The target was a four-helix bundle copper-binding protein from Acinetobacter. The site lay along the surface of its helices, where charged and polar side chains mixed with small hydrophobic patches, and the binder was a nanobody (VHH). All structures were modeled, and the binding effects estimated from them were never tested experimentally.

Target sequence: MNQLPHLSSVQQSSLSIQACLECIVACQRCADACLHEEHVQMMRTCIQRCLDCVETCKLCVAFEVRNSELHHLAMDLCAKACELCAEECGQHEDEHCQNCARACRACAEACQIEG

Starting nanobody: QVQLVESGGGLVQPGGSLRLSCAASGFNFDYYSMNWVRQPPGKGLEWVSGIGLVGFLTTYADSVEGRFTIIRDNDKKMVYLQMTSLKTEDTAVYYCAKDNEGFGSRDFKDRPFESEGQGTQVTVSS

In silico complex, binder last:
Amino acid sequence: MNQLPHLSSVQQSSLSIQACLECIVACQRCADACLHEEHVQMMRTCIQRCLDCVETCKLCVAFEVRNSELHHLAMDLCAKACELCAEECGQHEDEHCQNCARACRACAEACQIEG
Amino acid sequence: QVQLVESGGGLVQPGGSLRLSCAASGFNFDYYSMNWVRQPPGKGLEWVSGIGLVGFLTTYADSVEGRFTIIRDNDKKMVYLQMTSLKTEDTAVYYCAKDNEGFGSRDFKDRPFESEGQGTQVTVSS
């Protein structure tokens, strides 16, 4: 095995772990940004789905790194949460919503392929 | 206005190494996946590598996997491409590109790329 210089332990991990970590950041940013918008009342579902996505992605990472018997179920749940989040956030033109939708689509795909 | 300034290219022998840099400005850098694309002589654009908004998710074209490493530094608004074990077929102008469509691991060839830079020439020759 030839290991490239500058590869981090995260970049050496599975695509599902990598995507989940990106998704956690994007969804946390999006939820917070939505709270500061003047039209926050219209962002309630987006915020809820972002927060659900964060929790399921955290669960996915934890179970995969520990080789939990429950990892496969966590990946299925995470993929669904990410799909729902991407659908909702993708309907909003705000830059943070579009960013979150992109990250969630990538995460859902990675969890489905590796789950 | 989006500005992407590539640097670090040059002439190297096969088996050599180079590190490309891309300085980004004019947009919310932290919100976008970034890509390296290249244009070999007389050919169209070819996707090389992509990196997610934080730098956790990285992807590579089959032809460069194991030899190239993409890195980003959000504090400095920089993207890098560390190239090793260079081959003559890596000869191209390399461009840094903002990814407006989002990050997917399977089909970067169908994604629109935004490039505002002149690129940096990499020449691999004996």

Residues were numbered sequentially along each chain, not by an antibody scheme. In the starting model, binder residues 53 to 57 formed backbone hydrogen bonds with the target's Glu22, while binder Tyr31 and Tyr32 met the target around Glu95 and Arg102.

The Y31L variant was predicted to bind far more weakly than the starting design. Binder Tyr31 had rested against target Glu95, His96 and Asn99, with a backbone hydrogen bond to Arg102. With leucine, no reliable complex emerged, suggesting that a branched aliphatic group could not replace the phenol ring on this polar surface.

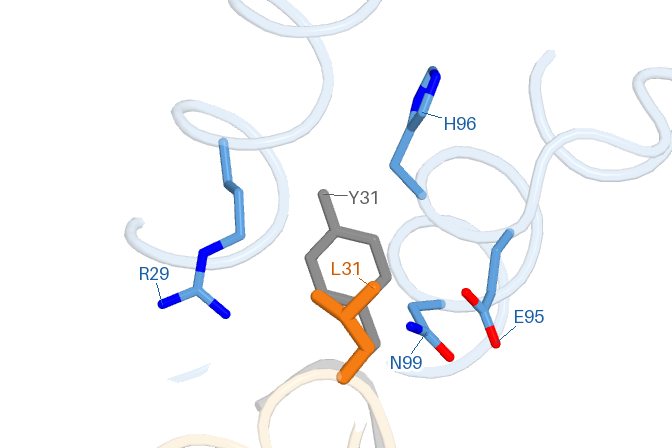
Y31L is shown with the old side chain in gray, the new one in orange, and target Arg29, Glu95, His96 and Asn99 in blue. Here and below, any dashes link polar atoms that lie close in one sampled model; some don't hold up in repeat predictions, and the text doesn't count them.

With V54A, predicted affinity increased, and this variant became the running best. Binder Val54 had pressed against target Glu22 and Val25. Alanine kept the Val25 contact and the backbone hydrogen bond to Glu22 but no longer packed against the glutamate, perhaps relieving crowding around it.

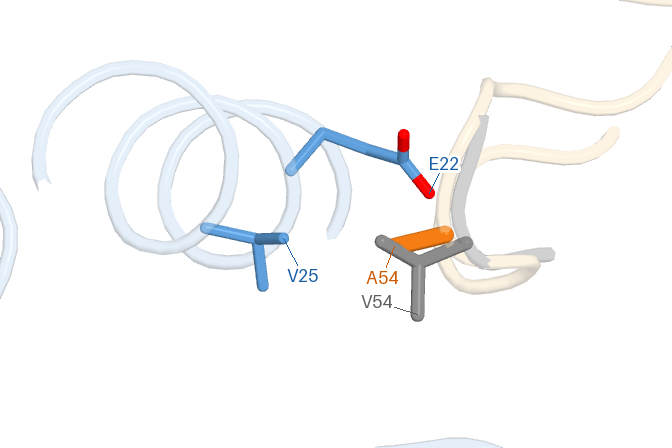
V54A is shown beside target Glu22 and Val25.

Y31I/A54T/L57Y sent computed binding down sharply and was discarded. It replaced the binder's Tyr31 ring, restored a branched side chain at position 54, and enlarged Leu57, which had lain against target Gln18 and Glu22. The nanobody could not be placed with confidence, and no single substitution could be blamed.

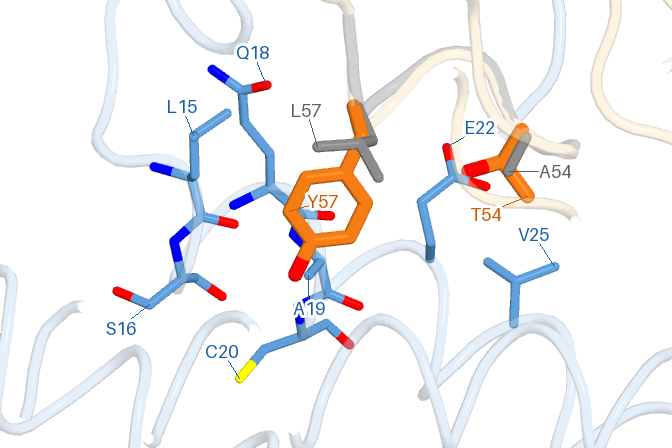
L57Y and A54T are overlaid on the earlier design's pose, near target Gln18, Ala19, Glu22 and Val25.

F103N was predicted to improve binding and joined V54A in the running best. Binder Phe103 had only grazed target Arg102 and Ala106, whereas asparagine settled against target Ala103. Binder Tyr31 also gained a backbone hydrogen bond to target Asn99, so replacing a poorly engaged ring may have helped a neighboring loop to seat.

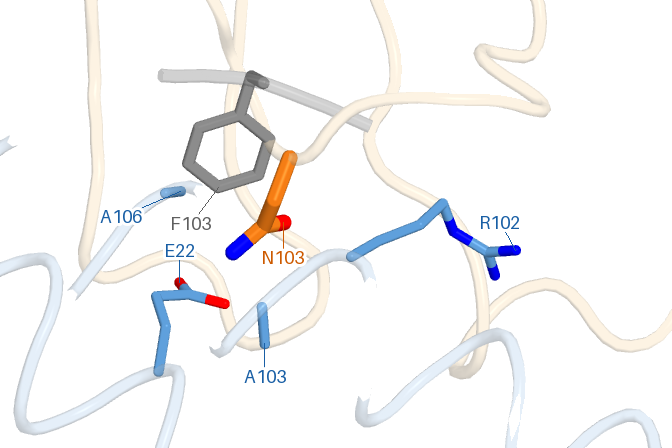
F103N is shown with target Glu22, Arg102, Ala103 and Ala106.

The L53R variant was expected to be a much weaker binder. Binder Leu53 had made a backbone hydrogen bond to target Glu22, but arginine left no dependable binding arrangement. Although a positive charge might have paired with the glutamate, the long side chain may have been crowded, or repelled by the target's nearby Arg29 and Arg102.

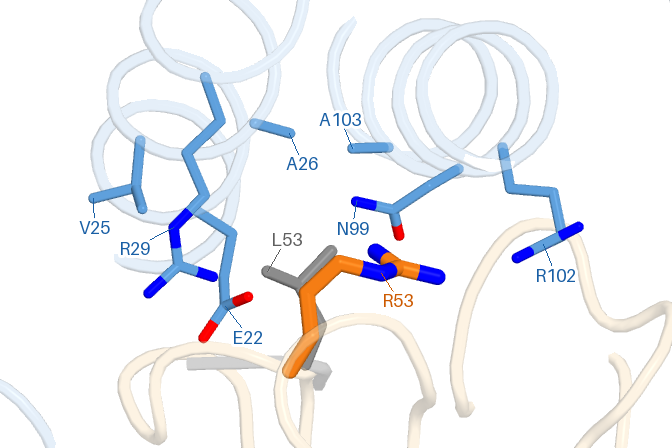
L53R is shown among target Glu22, Val25, Arg29 and Arg102.

S105I left predicted affinity about the same and was not retained. Binder Ser105 had made no steady contact, while isoleucine reached target Leu15 and Ala110 and formed a backbone hydrogen bond to Glu109. The contacts did not explain why this brought no gain.

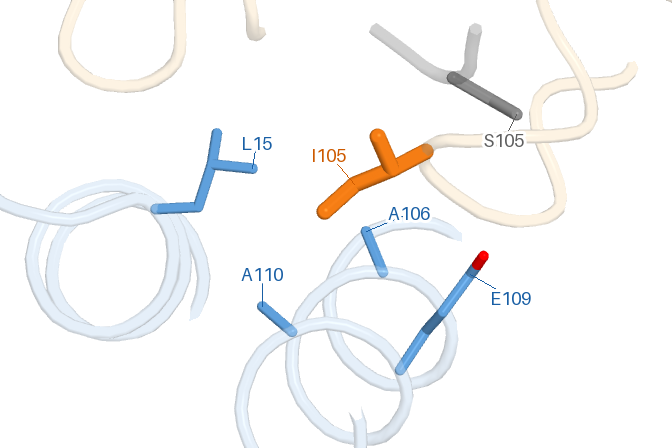
S105I is shown with target Leu15, Ala106, Glu109 and Ala110.

G102Y was predicted to impair binding, so glycine stayed. Binder Gly102 had brushed target Arg102, and tyrosine made only glancing contact with target Arg102 and Arg105. The loop may have lost useful backbone freedom without burying the added ring.

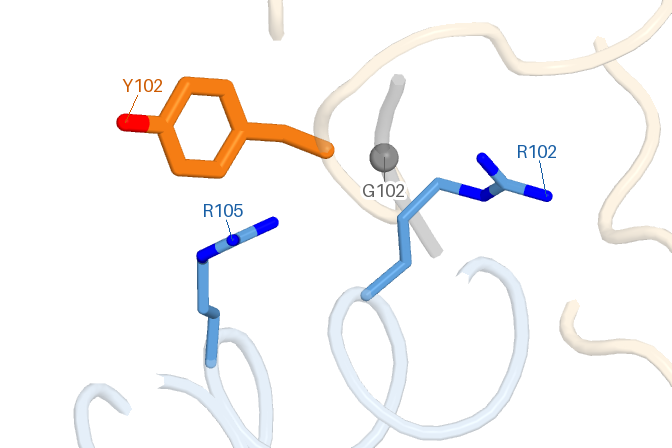
G102Y is shown beside target Arg102 and Arg105.

Predicted affinity decreased steeply with F56T, and the modeled orientation became uncertain. Binder Phe56 had spanned target Val10, Gln18, Leu21 and Glu22, with a backbone hydrogen bond to the glutamate. Threonine was probably too short and polar to cover this partly hydrophobic patch.

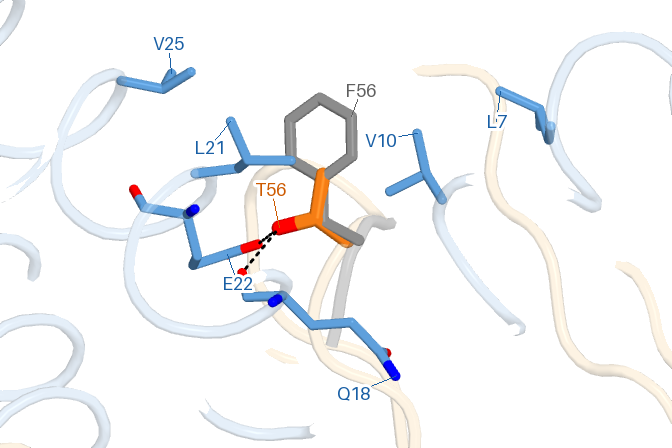
F56T is shown with target Val10, Gln18, Leu21 and Glu22.

Y31N was predicted to bind far more weakly than the running best. Asparagine preserved the backbone hydrogen bond to target Asn99 but lost the one to Arg102, along with the ring's packing against Arg29, Glu95, His96 and Asn99. Binder Tyr32 also stopped packing against target Arg102, and new contacts elsewhere did not compensate. Taken with Y31L, this suggested that neither polarity nor hydrophobicity could stand in for the broad aromatic surface.

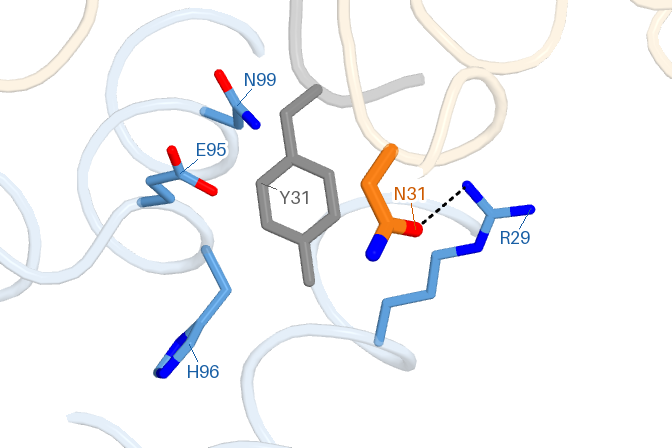
Y31N is shown with target Arg29, Glu95, His96 and Asn99.

L53K/T59Q/N100P was predicted to impair binding severely and yielded no trustworthy complex. Binder Thr59 and Asn100 had merely skimmed target Leu15 and Arg102, respectively, while binder Leu53 had helped hold Glu22 through its backbone. Lysine may have behaved like arginine at position 53, and proline may have distorted its loop, but the effects could not be separated.

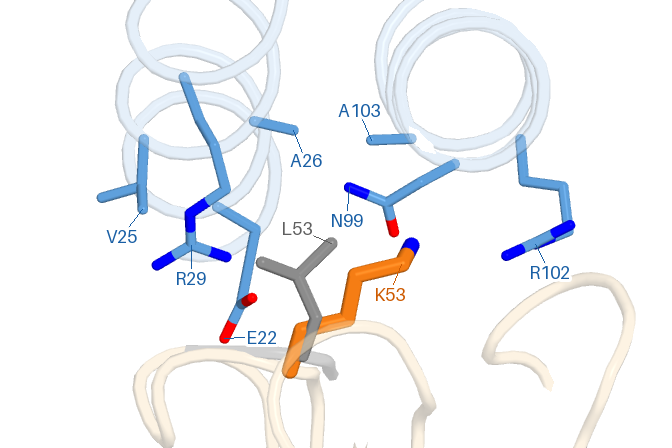
L53K is shown among target Glu22, Val25, Arg29 and Arg102.

Computed binding went down with Y32H, which was set aside. Histidine retained binder Tyr32's hydrogen bonding and packing with target Glu95 but lost its packing against Arg102. Binder Tyr31 also lost its backbone bond to that arginine and its packing against target Asn99. Despite new contacts, including binder Asp99 against target Arg102, the larger tyrosine ring appeared better able to bridge the glutamate and arginine.

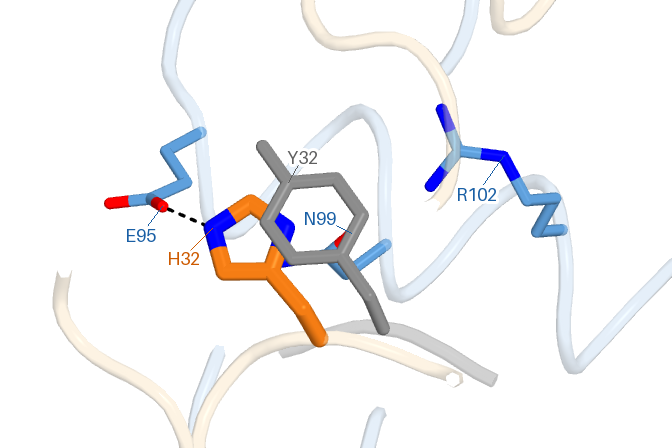
Y32H is shown beside target Glu95, Asn99 and Arg102.

L53T made little difference to predicted affinity, and the running best was unchanged. Threonine kept the backbone hydrogen bond to target Glu22 and added another through its hydroxyl. Binder Phe56 gained contact with target Val25, but binder Tyr31 lost its backbone bond to target Asn99, so gains and losses may have balanced.

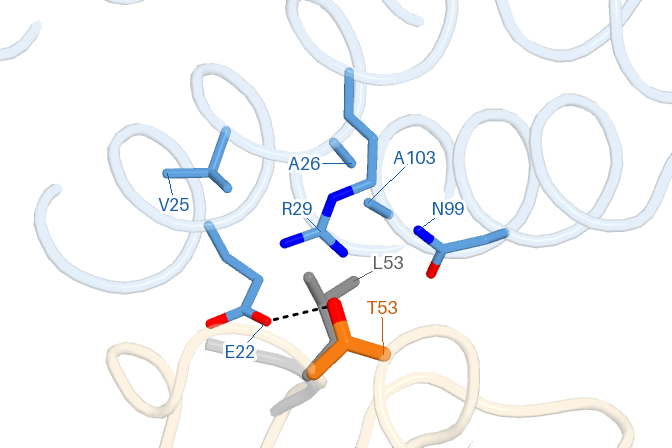
L53T is shown with target Glu22, Val25, Ala26 and Arg29.

L53T/N103Y/S105I was predicted to bind more tightly and became the running best. Where binder Asn103 had met only target Ala103, tyrosine also lay against target Glu22, Arg102 and Ala106. Binder Thr53 added its hydroxyl bond to Glu22, and binder Ile105 covered target Leu15, Ala106 and Ala110. Elsewhere in the binder, Phe56 and Leu57 broadened their packing, while Tyr31 and Gly55 lost backbone bonds to target Asn99 and Glu22, respectively.

Because L53T and S105I had each been neutral, the gain could have come from N103Y or from the combination, and N103Y was never tried alone. Phenylalanine had engaged poorly at that position, so the tyrosine's fit may have depended on its hydroxyl or its altered neighbors.

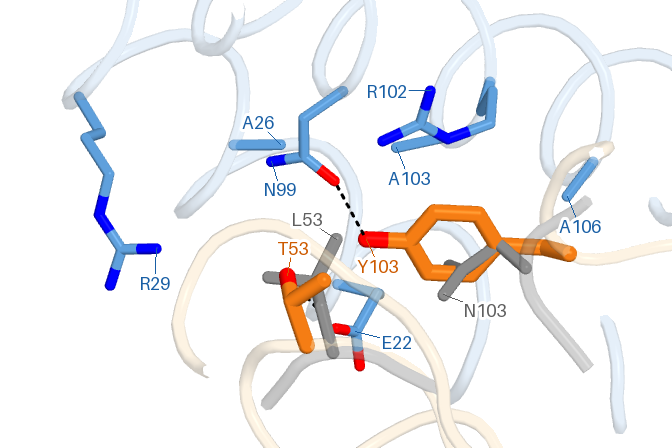
N103Y and L53T are shown with target Glu22, Arg102, Ala103 and Ala106.

N28R was expected to bind about as well as the running best and was not adopted. Asparagine and arginine alike made only marginal contact with target Glu95, consistent with a position at the rim. Binder Asp30 gained a salt bridge to target Arg29 and binder Gly55 regained its bond to Glu22, but the binder's Phe56 and Ile105 lost some packing.

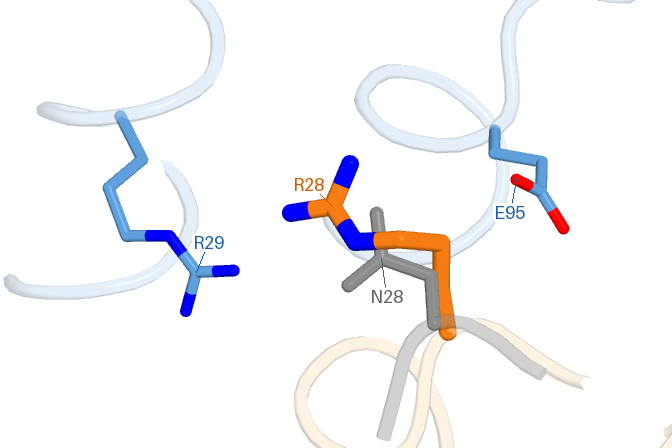
N28R is shown near target Arg29 and Glu95.

With G55L, predicted affinity decreased greatly, and no convincing bound position was found. Binder Gly55 had only lightly touched target Leu7, Gln11 and Glu22, but it sat within the loop that cradled the glutamate. That turn probably needed glycine's backbone freedom or had no room for a leucine side chain.

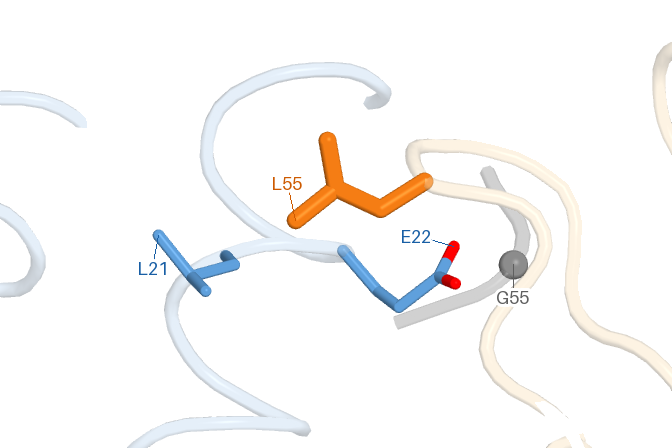
G55L is shown beside target Leu21 and Glu22.

I105Y left computed binding essentially level, so isoleucine was kept. Tyrosine maintained the contacts with target Leu15, Ala106 and Ala110 and extended to Glu109. Binder Gly55 recovered its bond to target Glu22, but binder Thr53 lost its hydroxyl bond there, and binder Leu57 lost its packing against target Leu15. The position seemed to accept a ring without rewarding it.

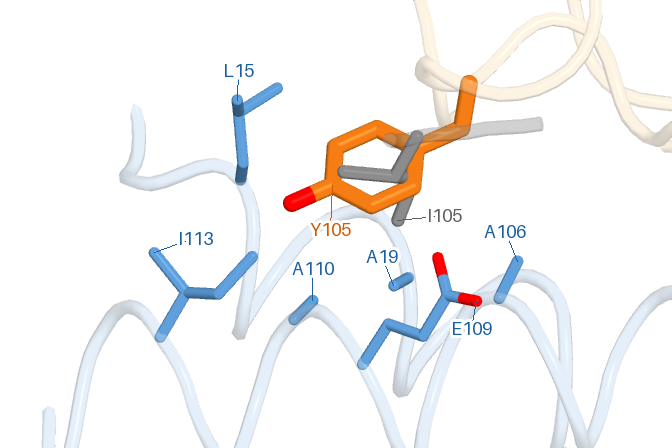
I105Y is shown with target Leu15, Ala106, Glu109 and Ala110.

The best design overall carried L53T/A54 together with the new residues at positions 103 and 105, or L53T/V54A/F103Y/S105I relative to the start. It was predicted to bind far more tightly than the starting nanobody, although confidence in its modeled interface was only moderate.

Final nanobody: QVQLVESGGGLVQPGGSLRLSCAASGFNFDYYSMNWVRQPPGKGLEWVSGIGTAGFLTTYADSVEGRFTIIRDNDKKMVYLQMTSLKTEDTAVYYCAKDNEGYGIRDFKDRPFESEGQGTQVTVSS

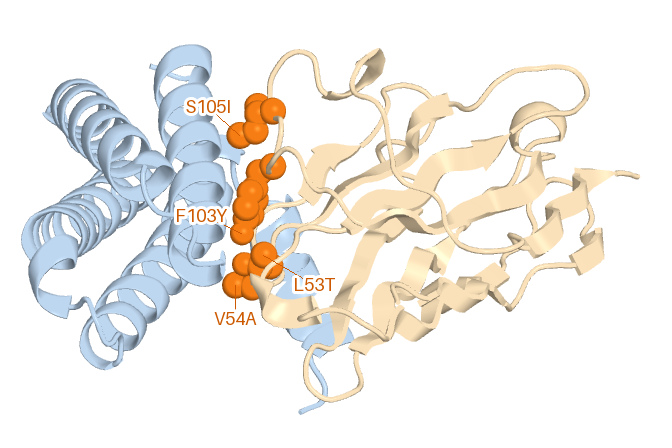
The whole final complex is shown with the target in pale blue, the binder in pale orange, and side chains that differ from the start as orange spheres.

The predictions favored a binder that held target Glu22 with the backbone of a compact loop. That loop did best with alanine rather than valine at position 54, glycine at 55, and phenylalanine at 56 to cover target Val10, Leu21 and Val25. Position 53 accepted leucine or threonine, and binder Leu57 and Thr58 extended the interface toward target Gln18. A second anchor came from binder Tyr31 and Tyr32, whose rings spread over the polar surface around target Glu95, Asn99 and Arg102. Tyrosine at binder position 103 was favored in company with Thr53 and Ile105, while positions 28 and 105 tolerated the alternatives tried.

The predictions disfavored smaller replacements for the binder's aromatic residues at 31, 32 and 56, a long positive side chain at 53, and bulky replacements for the glycines at 55 and 102. Added contacts at the rim did not by themselves raise predicted affinity, which appeared to depend more on keeping the aromatic anchors and the loop around target Glu22 intact.